The starting design is a 64-residue minibinder with three helices, and modelling finds no reliable way to seat it on its target, a SpoIIAA-like protein from Pedobacter.

Target sequence: MINHTCTDLFYPLNISLSYGQVSPEDYLRVLSHYGKWLDREQPYALLNIRNEASFENTPGLGKMAKGWMQKYLPLLQQYEQGIALVVPESRYEKVCKTNFEEISAGACKVFIHTDEALAWLAEGGLKSLEGFNKWKAVKEYLKINSYE

Starting design: GLEEFSKEQQRLIYAYIIGALLMMGDYDDALEIAKEVERAGLYTQNARLDKYVDLVDKWAEENQ

This is the structural model for those sequences.
Amino acid sequence: MINHTCTDLFYPLNISLSYGQVSPEDYLRVLSHYGKWLDREQPYALLNIRNEASFENTPGLGKMAKGWMQKYLPLLQQYEQGIALVVPESRYEKVCKTNFEEISAGACKVFIHTDEALAWLAEGGLKSLEGFNKWKAVKEYLKINSYE
Amino acid sequence: GLEEFSKEQQRLIYAYIIGALLMMGDYDDALEIAKEVERAGLYTQNARLDKYVDLVDKWAEENQ
């Protein structure tokens, strides 16, 4: 039902939920949200949760990614401090092999379980999340917007 | 396009693109970008981009 949802309601923790195959229109909308987050020019961390269907190939996304990255790479490197990525168990090993650990000072860590991702974000030493205390509200948001 | 950027900037942009496509499981588009990197003369065997190009090439090899 819900394909893709982006929210900065809990800024500086931004959340992206990728449920279902990503259409080109969904991808453009997600990139627009990411751009707006970066245009704030303020540090943030990202929680991204993906289900199995989100890994289905959608041709043509590479061209859109290229255009977006040309515009936003400098801001991305400066303001996106870390990513907690939650994926299905079946995808874990492949996603871990493709993690961009060498991209700037930002941290990216892959999880199978959302609670582990939230624990890592709370404990990970990310300056943007220092003093962040909305974890209960985040968990409620994730339950309401969980995949089916 | 990317010709407006220095070669170092182009390599970094391409590395981010390939990494994102691999994270999405979009291996077909990742392979096309890797070929574009090679055609542009940006593969140097000792840059961050080279790791992603090598991963994509290995994946393509294994799926023949």

All structures and binding outcomes here are computed predictions, not measurements. Each trial alters the working design, meaning the best one so far, and is compared with it. Changes carry forward only where stated.

Trial 1 makes L22Y in helix 1 and is predicted to be neutral. The binder has no settled placement with either leucine or tyrosine, so there are no contacts to interpret.

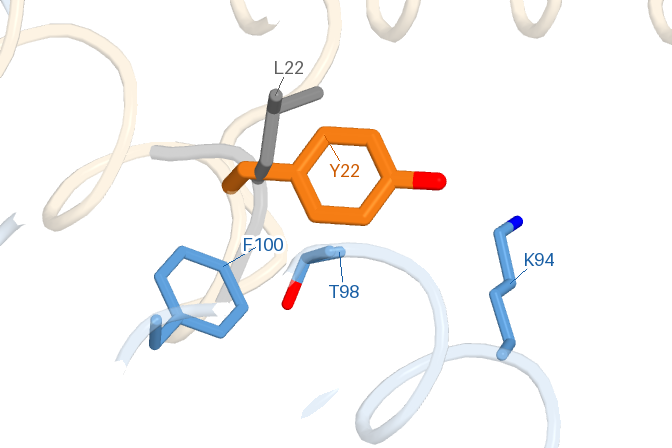
L22Y beside target K94, T98 and F100, with the old side chain gray, the new one orange and target residues blue. Only one of the repeated predictions is pictured each time, with dashes for its possible hydrogen bonds; the description keeps to bonds found in a majority of the models.

Trial 2 makes D26N in the loop after helix 1 and is predicted to bind far better. The binder now takes a definite position, with N26 hydrogen bonding to the backbone of target T58. Asparagine is about the size of aspartate, but it is uncharged and can donate a hydrogen bond, which plausibly suits this target loop. D26N is kept.

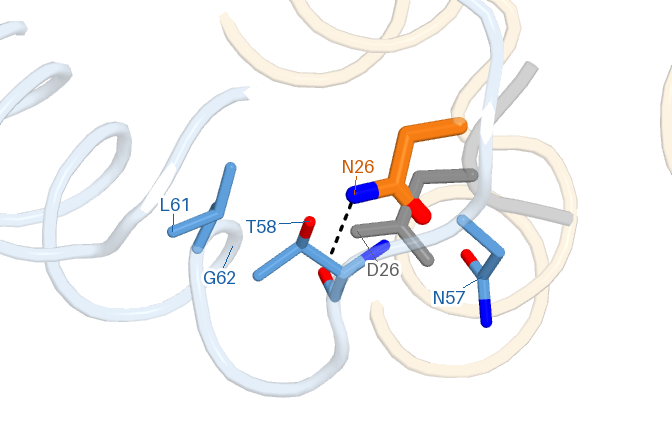
D26N beside target N57, T58, L61 and G62.

Trial 3 pairs L12V in helix 1 with D29E in helix 2 and scores below the working design. L12 rests against target L73 and Q77, which the shorter valine only grazes. D29 hydrogen bonds to the target backbone at G60, L61 and G62, while glutamate keeps the charge but misses the bond to L61. Either mismatch in length could be responsible.

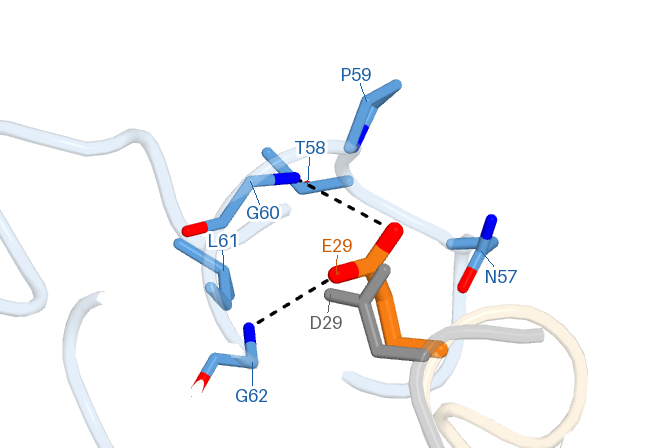
D29E with the target stretch from N57 to G62.

Trial 4 combines Y16L and M24I in helix 1 and is predicted to weaken binding greatly. Y16 lies against target M69, L73, L76 and Q77. Leucine retains only M69 of these, while picking up I103. At binder position 24, isoleucine keeps target R50 but loses V22 and Y27. Both replacements probably lack reach, and a new hydrogen bond from binder Y52 to the target T98 backbone does not compensate.

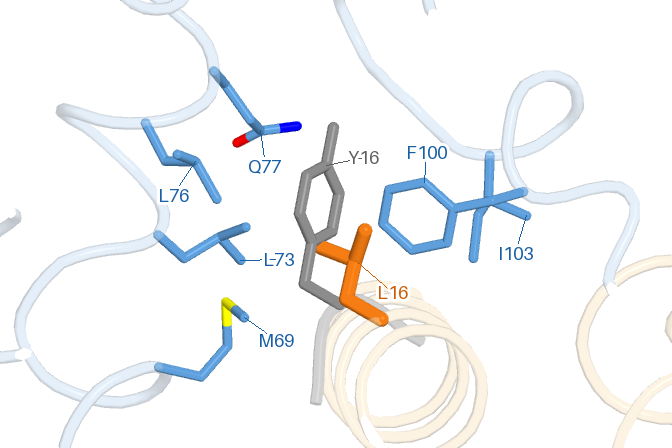
Y16L among target M69, L73, L76, Q77, F100 and I103.

Trial 5, with I17T in helix 1 and L55I in helix 3, is predicted to improve binding. T17 stays against target A65 and K66 but leaves M69, and I55 meets target T98 as leucine does. Binder L21 gains target A65, while binder L2 and L12 lose target K66 and L73, respectively. These contacts do not readily explain the gain. Both changes carry forward.

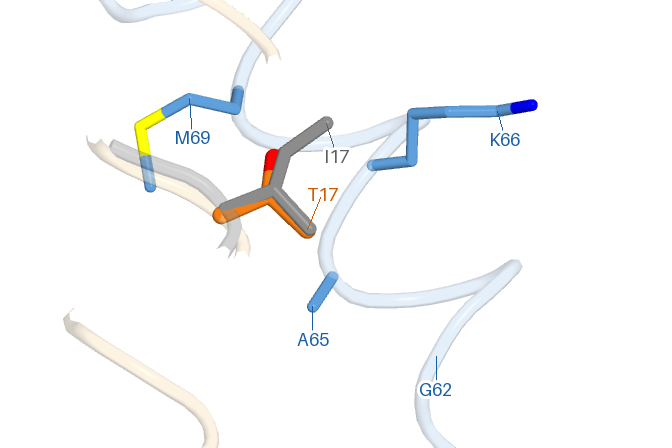
I17T beside target G62, A65, K66 and M69.

Trial 6 puts I13A and L22G into helix 1 and scores far below the working design. I13 covers target M69, Q70 and L73, and L22 covers target T98 and F100. Their replacements make only glancing contact. Lost hydrophobic packing is a likely cause, and glycine may also loosen the helix.

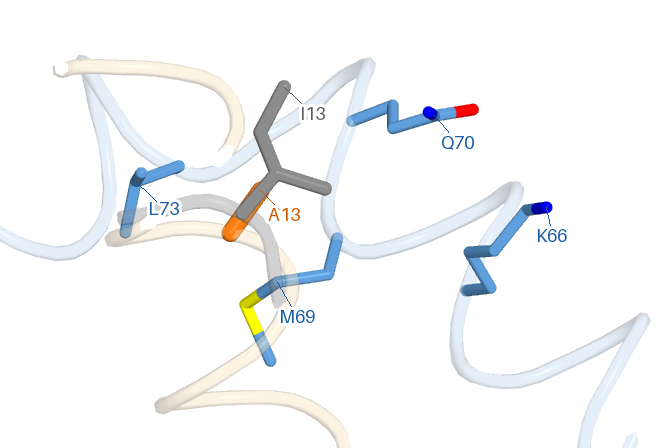
I13A facing target K66, M69, Q70 and L73.

Trial 7 combines N26D in the loop with D29K in helix 2 and is predicted to bind far worse. The binder shifts, and position 26 trades its bond to the target T58 backbone for a salt bridge with target R50. Binder K29 loses the aspartate's backbone bonds and brings a positive charge near that same arginine. The salt bridge appears a poor exchange for the grip on the target loop.

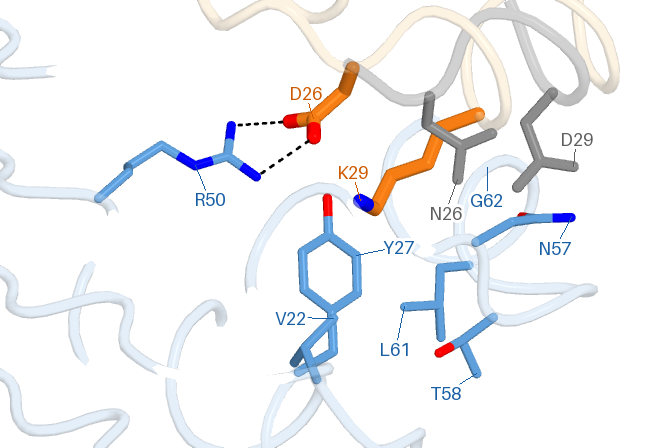
D29K and N26D with target residues including Y27, R50, T58, L61 and G62.

Trial 8 makes D29I alone and is predicted to be strongly deleterious. Isoleucine touches target L61, but its side chain cannot hydrogen bond to the G60 to G62 backbone. This isolates the value of D29. The likely reason is that a short carboxylate suits the free backbone NH groups at the start of a target helix.

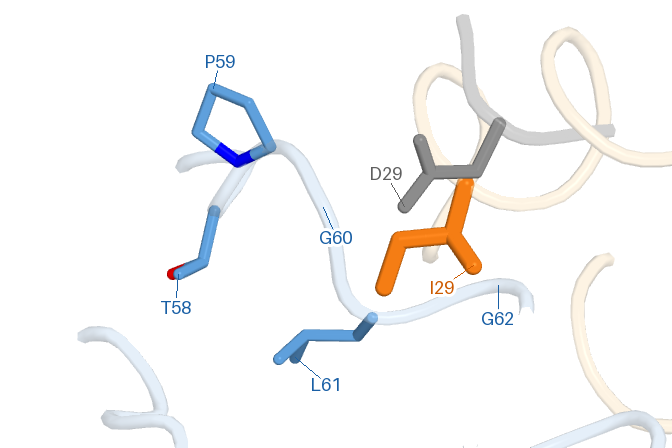
D29I beside target T58, P59, G60, L61 and G62.

Trial 9, with M24Q in helix 1 and I55L in helix 3, is predicted to impair binding. Glutamine keeps methionine's contacts with target Y27 and R50 and adds a hydrogen bond to that tyrosine, but loses target V22. Binder position 55 meets target T98 either way. Position 24 may prefer a nonpolar chain, although the reversal at 55 could also contribute.

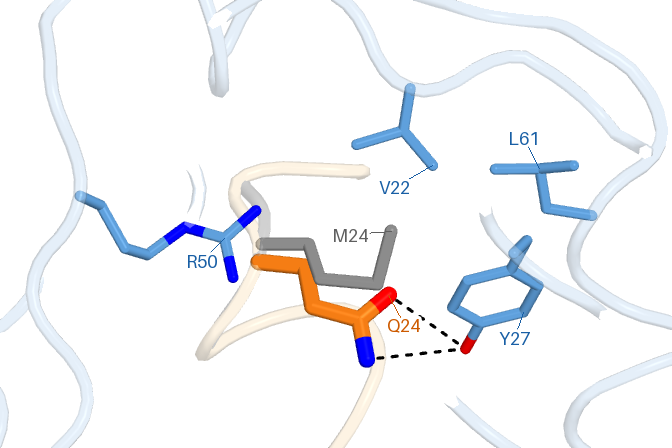
M24Q among target V22, Y27, R50 and L61.

Trial 10 changes the binder's loop and helix 2 with N26L and Y27E, and is predicted to bind worse. Leucine lies against target N57, T58 and L61 but gives up the backbone hydrogen bond. Glutamate replaces the tyrosine's packing against target K94 with a salt bridge. Neither new interaction need be worth what it replaces, particularly as charged groups must shed water to pair.

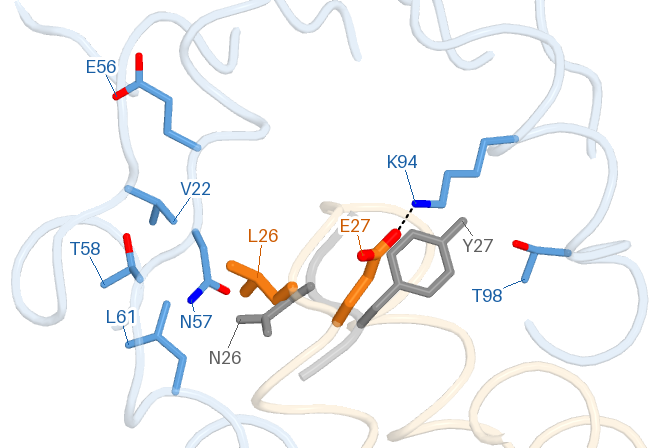
Binder N26L and Y27E with target residues including N57, T58, L61 and K94.

Trial 11 joins D28G in helix 2 with I55L in helix 3 and scores below the working design. Glycine loses the aspartate's hydrogen bond to target N57. L55 still meets target T98, but binder Y52 comes away from T98 and F100. The cost could lie with either change.

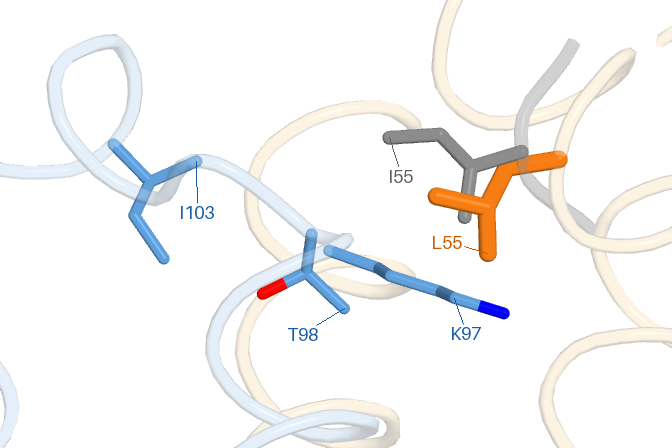
I55L beside target K97, T98 and I103.

Trial 12 makes M23Q in helix 1 and Y52F in helix 3, and is predicted to weaken binding. M23 sits among target I83, L85, F100 and C108, whereas glutamine reaches only L85 and F100. F52 keeps target F100 and I103 but loses T98. A polar amide probably fits that greasy patch poorly, though the missing tyrosine hydroxyl may matter too.

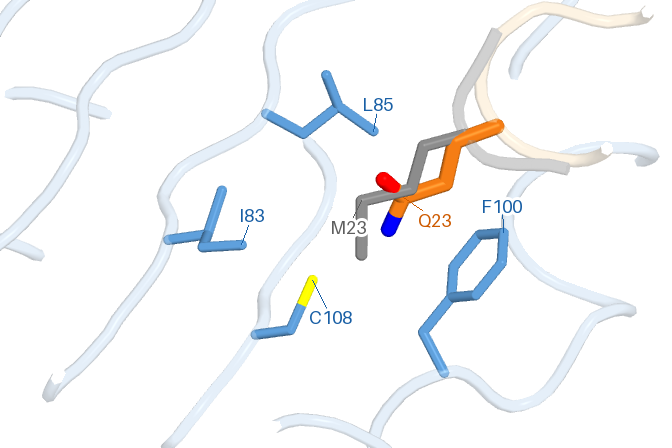
M23Q among target I83, L85, F100 and C108.

Trial 13, E32K in helix 2, is predicted to be deleterious. Neither side chain touches the target consistently, yet the salt bridge between binder K51 and target E102 disappears. The charge reversal may act indirectly, since local contacts offer no explanation.

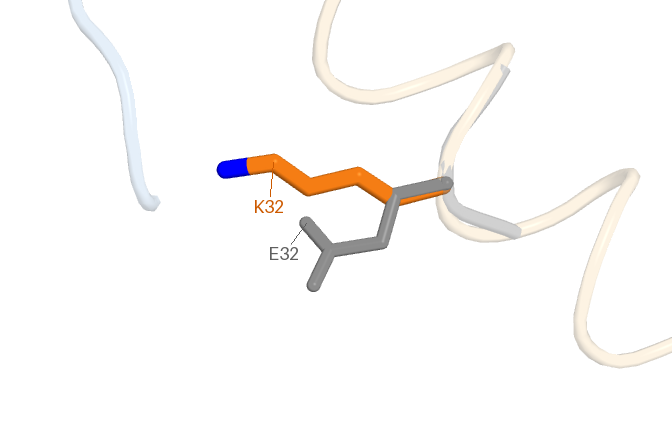
E32K, with no target residue near enough to draw.

Trial 14 makes Y52E in helix 3 and is predicted to bind worse. The tyrosine spans target T98, F100 and I103, while glutamate holds only I103. Binder L22 also loses target F100. This largely nonpolar surface seems to favor a broad ring over a carboxylate.

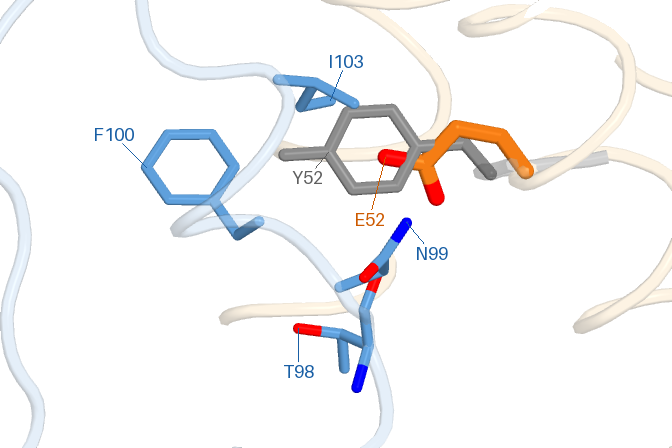
Y52E beside target T98, N99, F100 and I103.

Trial 15 brings in the loop changes G25T and T44N and scores above the working design. Where glycine only brushes target F55, threonine nestles against F55, K94 and V95. Binder L21 and M24 also gain target L61. Position 44 has no lasting target contact before or after, so filling space at 25 is a plausible explanation, but neither change is tested alone. Both are kept.

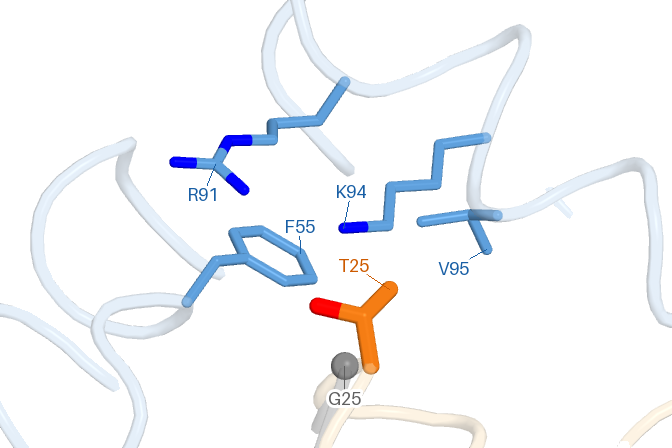
G25T among target F55, R91, K94 and V95.

Trial 16, A20L in helix 1, is predicted to impair binding severely. Alanine skims target Y27 and M69, and leucine adds only a faint contact with target A65. Meanwhile binder M23, M24 and T25 lose target I83, L61 and K94, respectively. The extra bulk may keep the helix from seating closely.

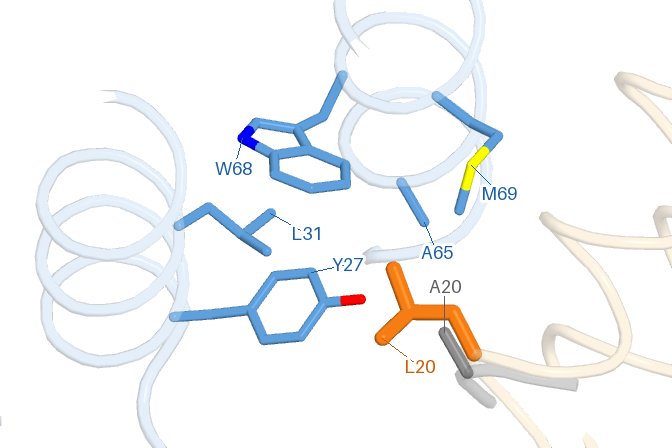
A20L facing target Y27, L31, A65, W68 and M69.

Trial 17 pairs I33H in helix 2 with K51V in helix 3 and scores far below the working design. Histidine meets target G62 and K66 more fully than isoleucine does. Valine keeps target I103 but cannot form the lysine's salt bridge with E102, and binder M23 slips off target I83 and F100. Those losses probably outweigh the added contact.

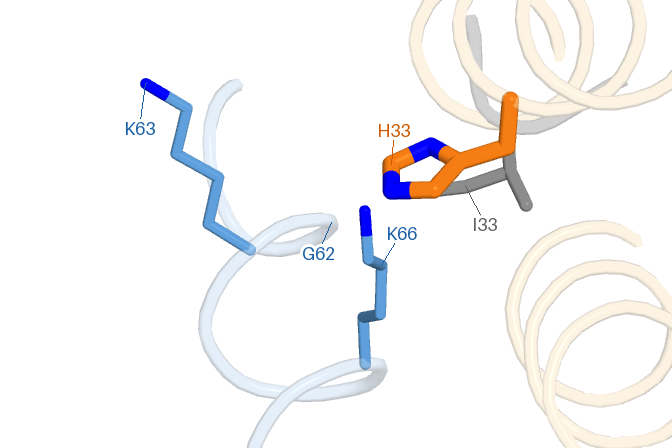
I33H beside target G62, K63 and K66.

Trial 18 makes Y16M and T17Y in helix 1 and is predicted to bind far worse. Beforehand, Y16 rests on target M69, L73 and L76, and T17 on target A65 and K66. Afterward the binder cannot be placed reliably. Removing the ring at 16 or crowding the interface at 17 could be the cause, but there are no new contacts to judge by.

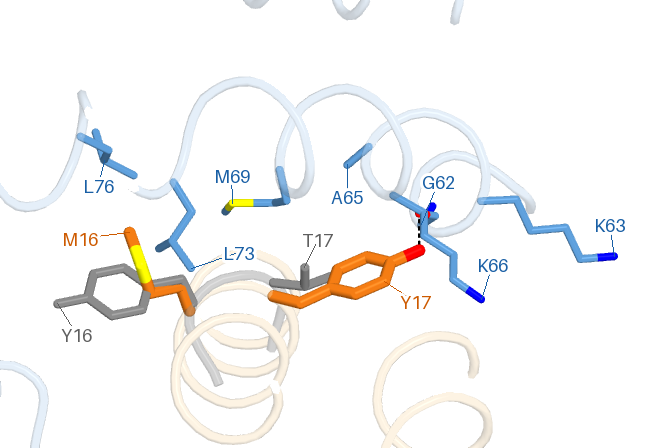
Y16M and T17Y with target residues including A65, K66, M69, L73 and L76.

The best design overall comes from trial 15 and carries I17T, G25T, D26N, T44N and L55I. It is predicted to bind far better than the start, with a confidently modelled interface.

Final design: GLEEFSKEQQRLIYAYTIGALLMMTNYDDALEIAKEVERAGLYNQNARLDKYVDIVDKWAEENQ

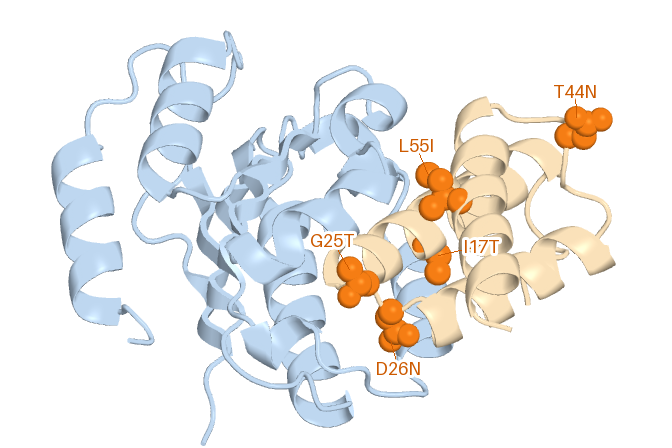
The final complex, with the target pale blue, the binder pale orange and side chains that differ from the start as orange spheres.

The predictions favor a binder that meets the target's N57 to G62 stretch with short polar side chains: N26 for the T58 backbone, D29 for the G60 to G62 backbone and, less certainly, D28 for N57. Beside these they favor broad hydrophobic coverage. Binder I13 and Y16 cover target M69 and L73, L22 meets target T98, M23 fills the target I83, L85 and F100 patch, and M24 reaches target Y27 and R50. Helix 3 supplies an aromatic Y52 for target T98, F100 and I103, and a positive K51 for target E102. Threonines at binder positions 17 and 25 and isoleucine at 55 also fit, though these preferences, like most of the packing ones, rest on paired changes.

The predictions disfavor bulk at binder position 20, lysine at 32, glutamate at 52, trimming the large side chains of helix 1, and giving up hydrogen bonds to the target backbone in exchange for extra packing or a salt bridge.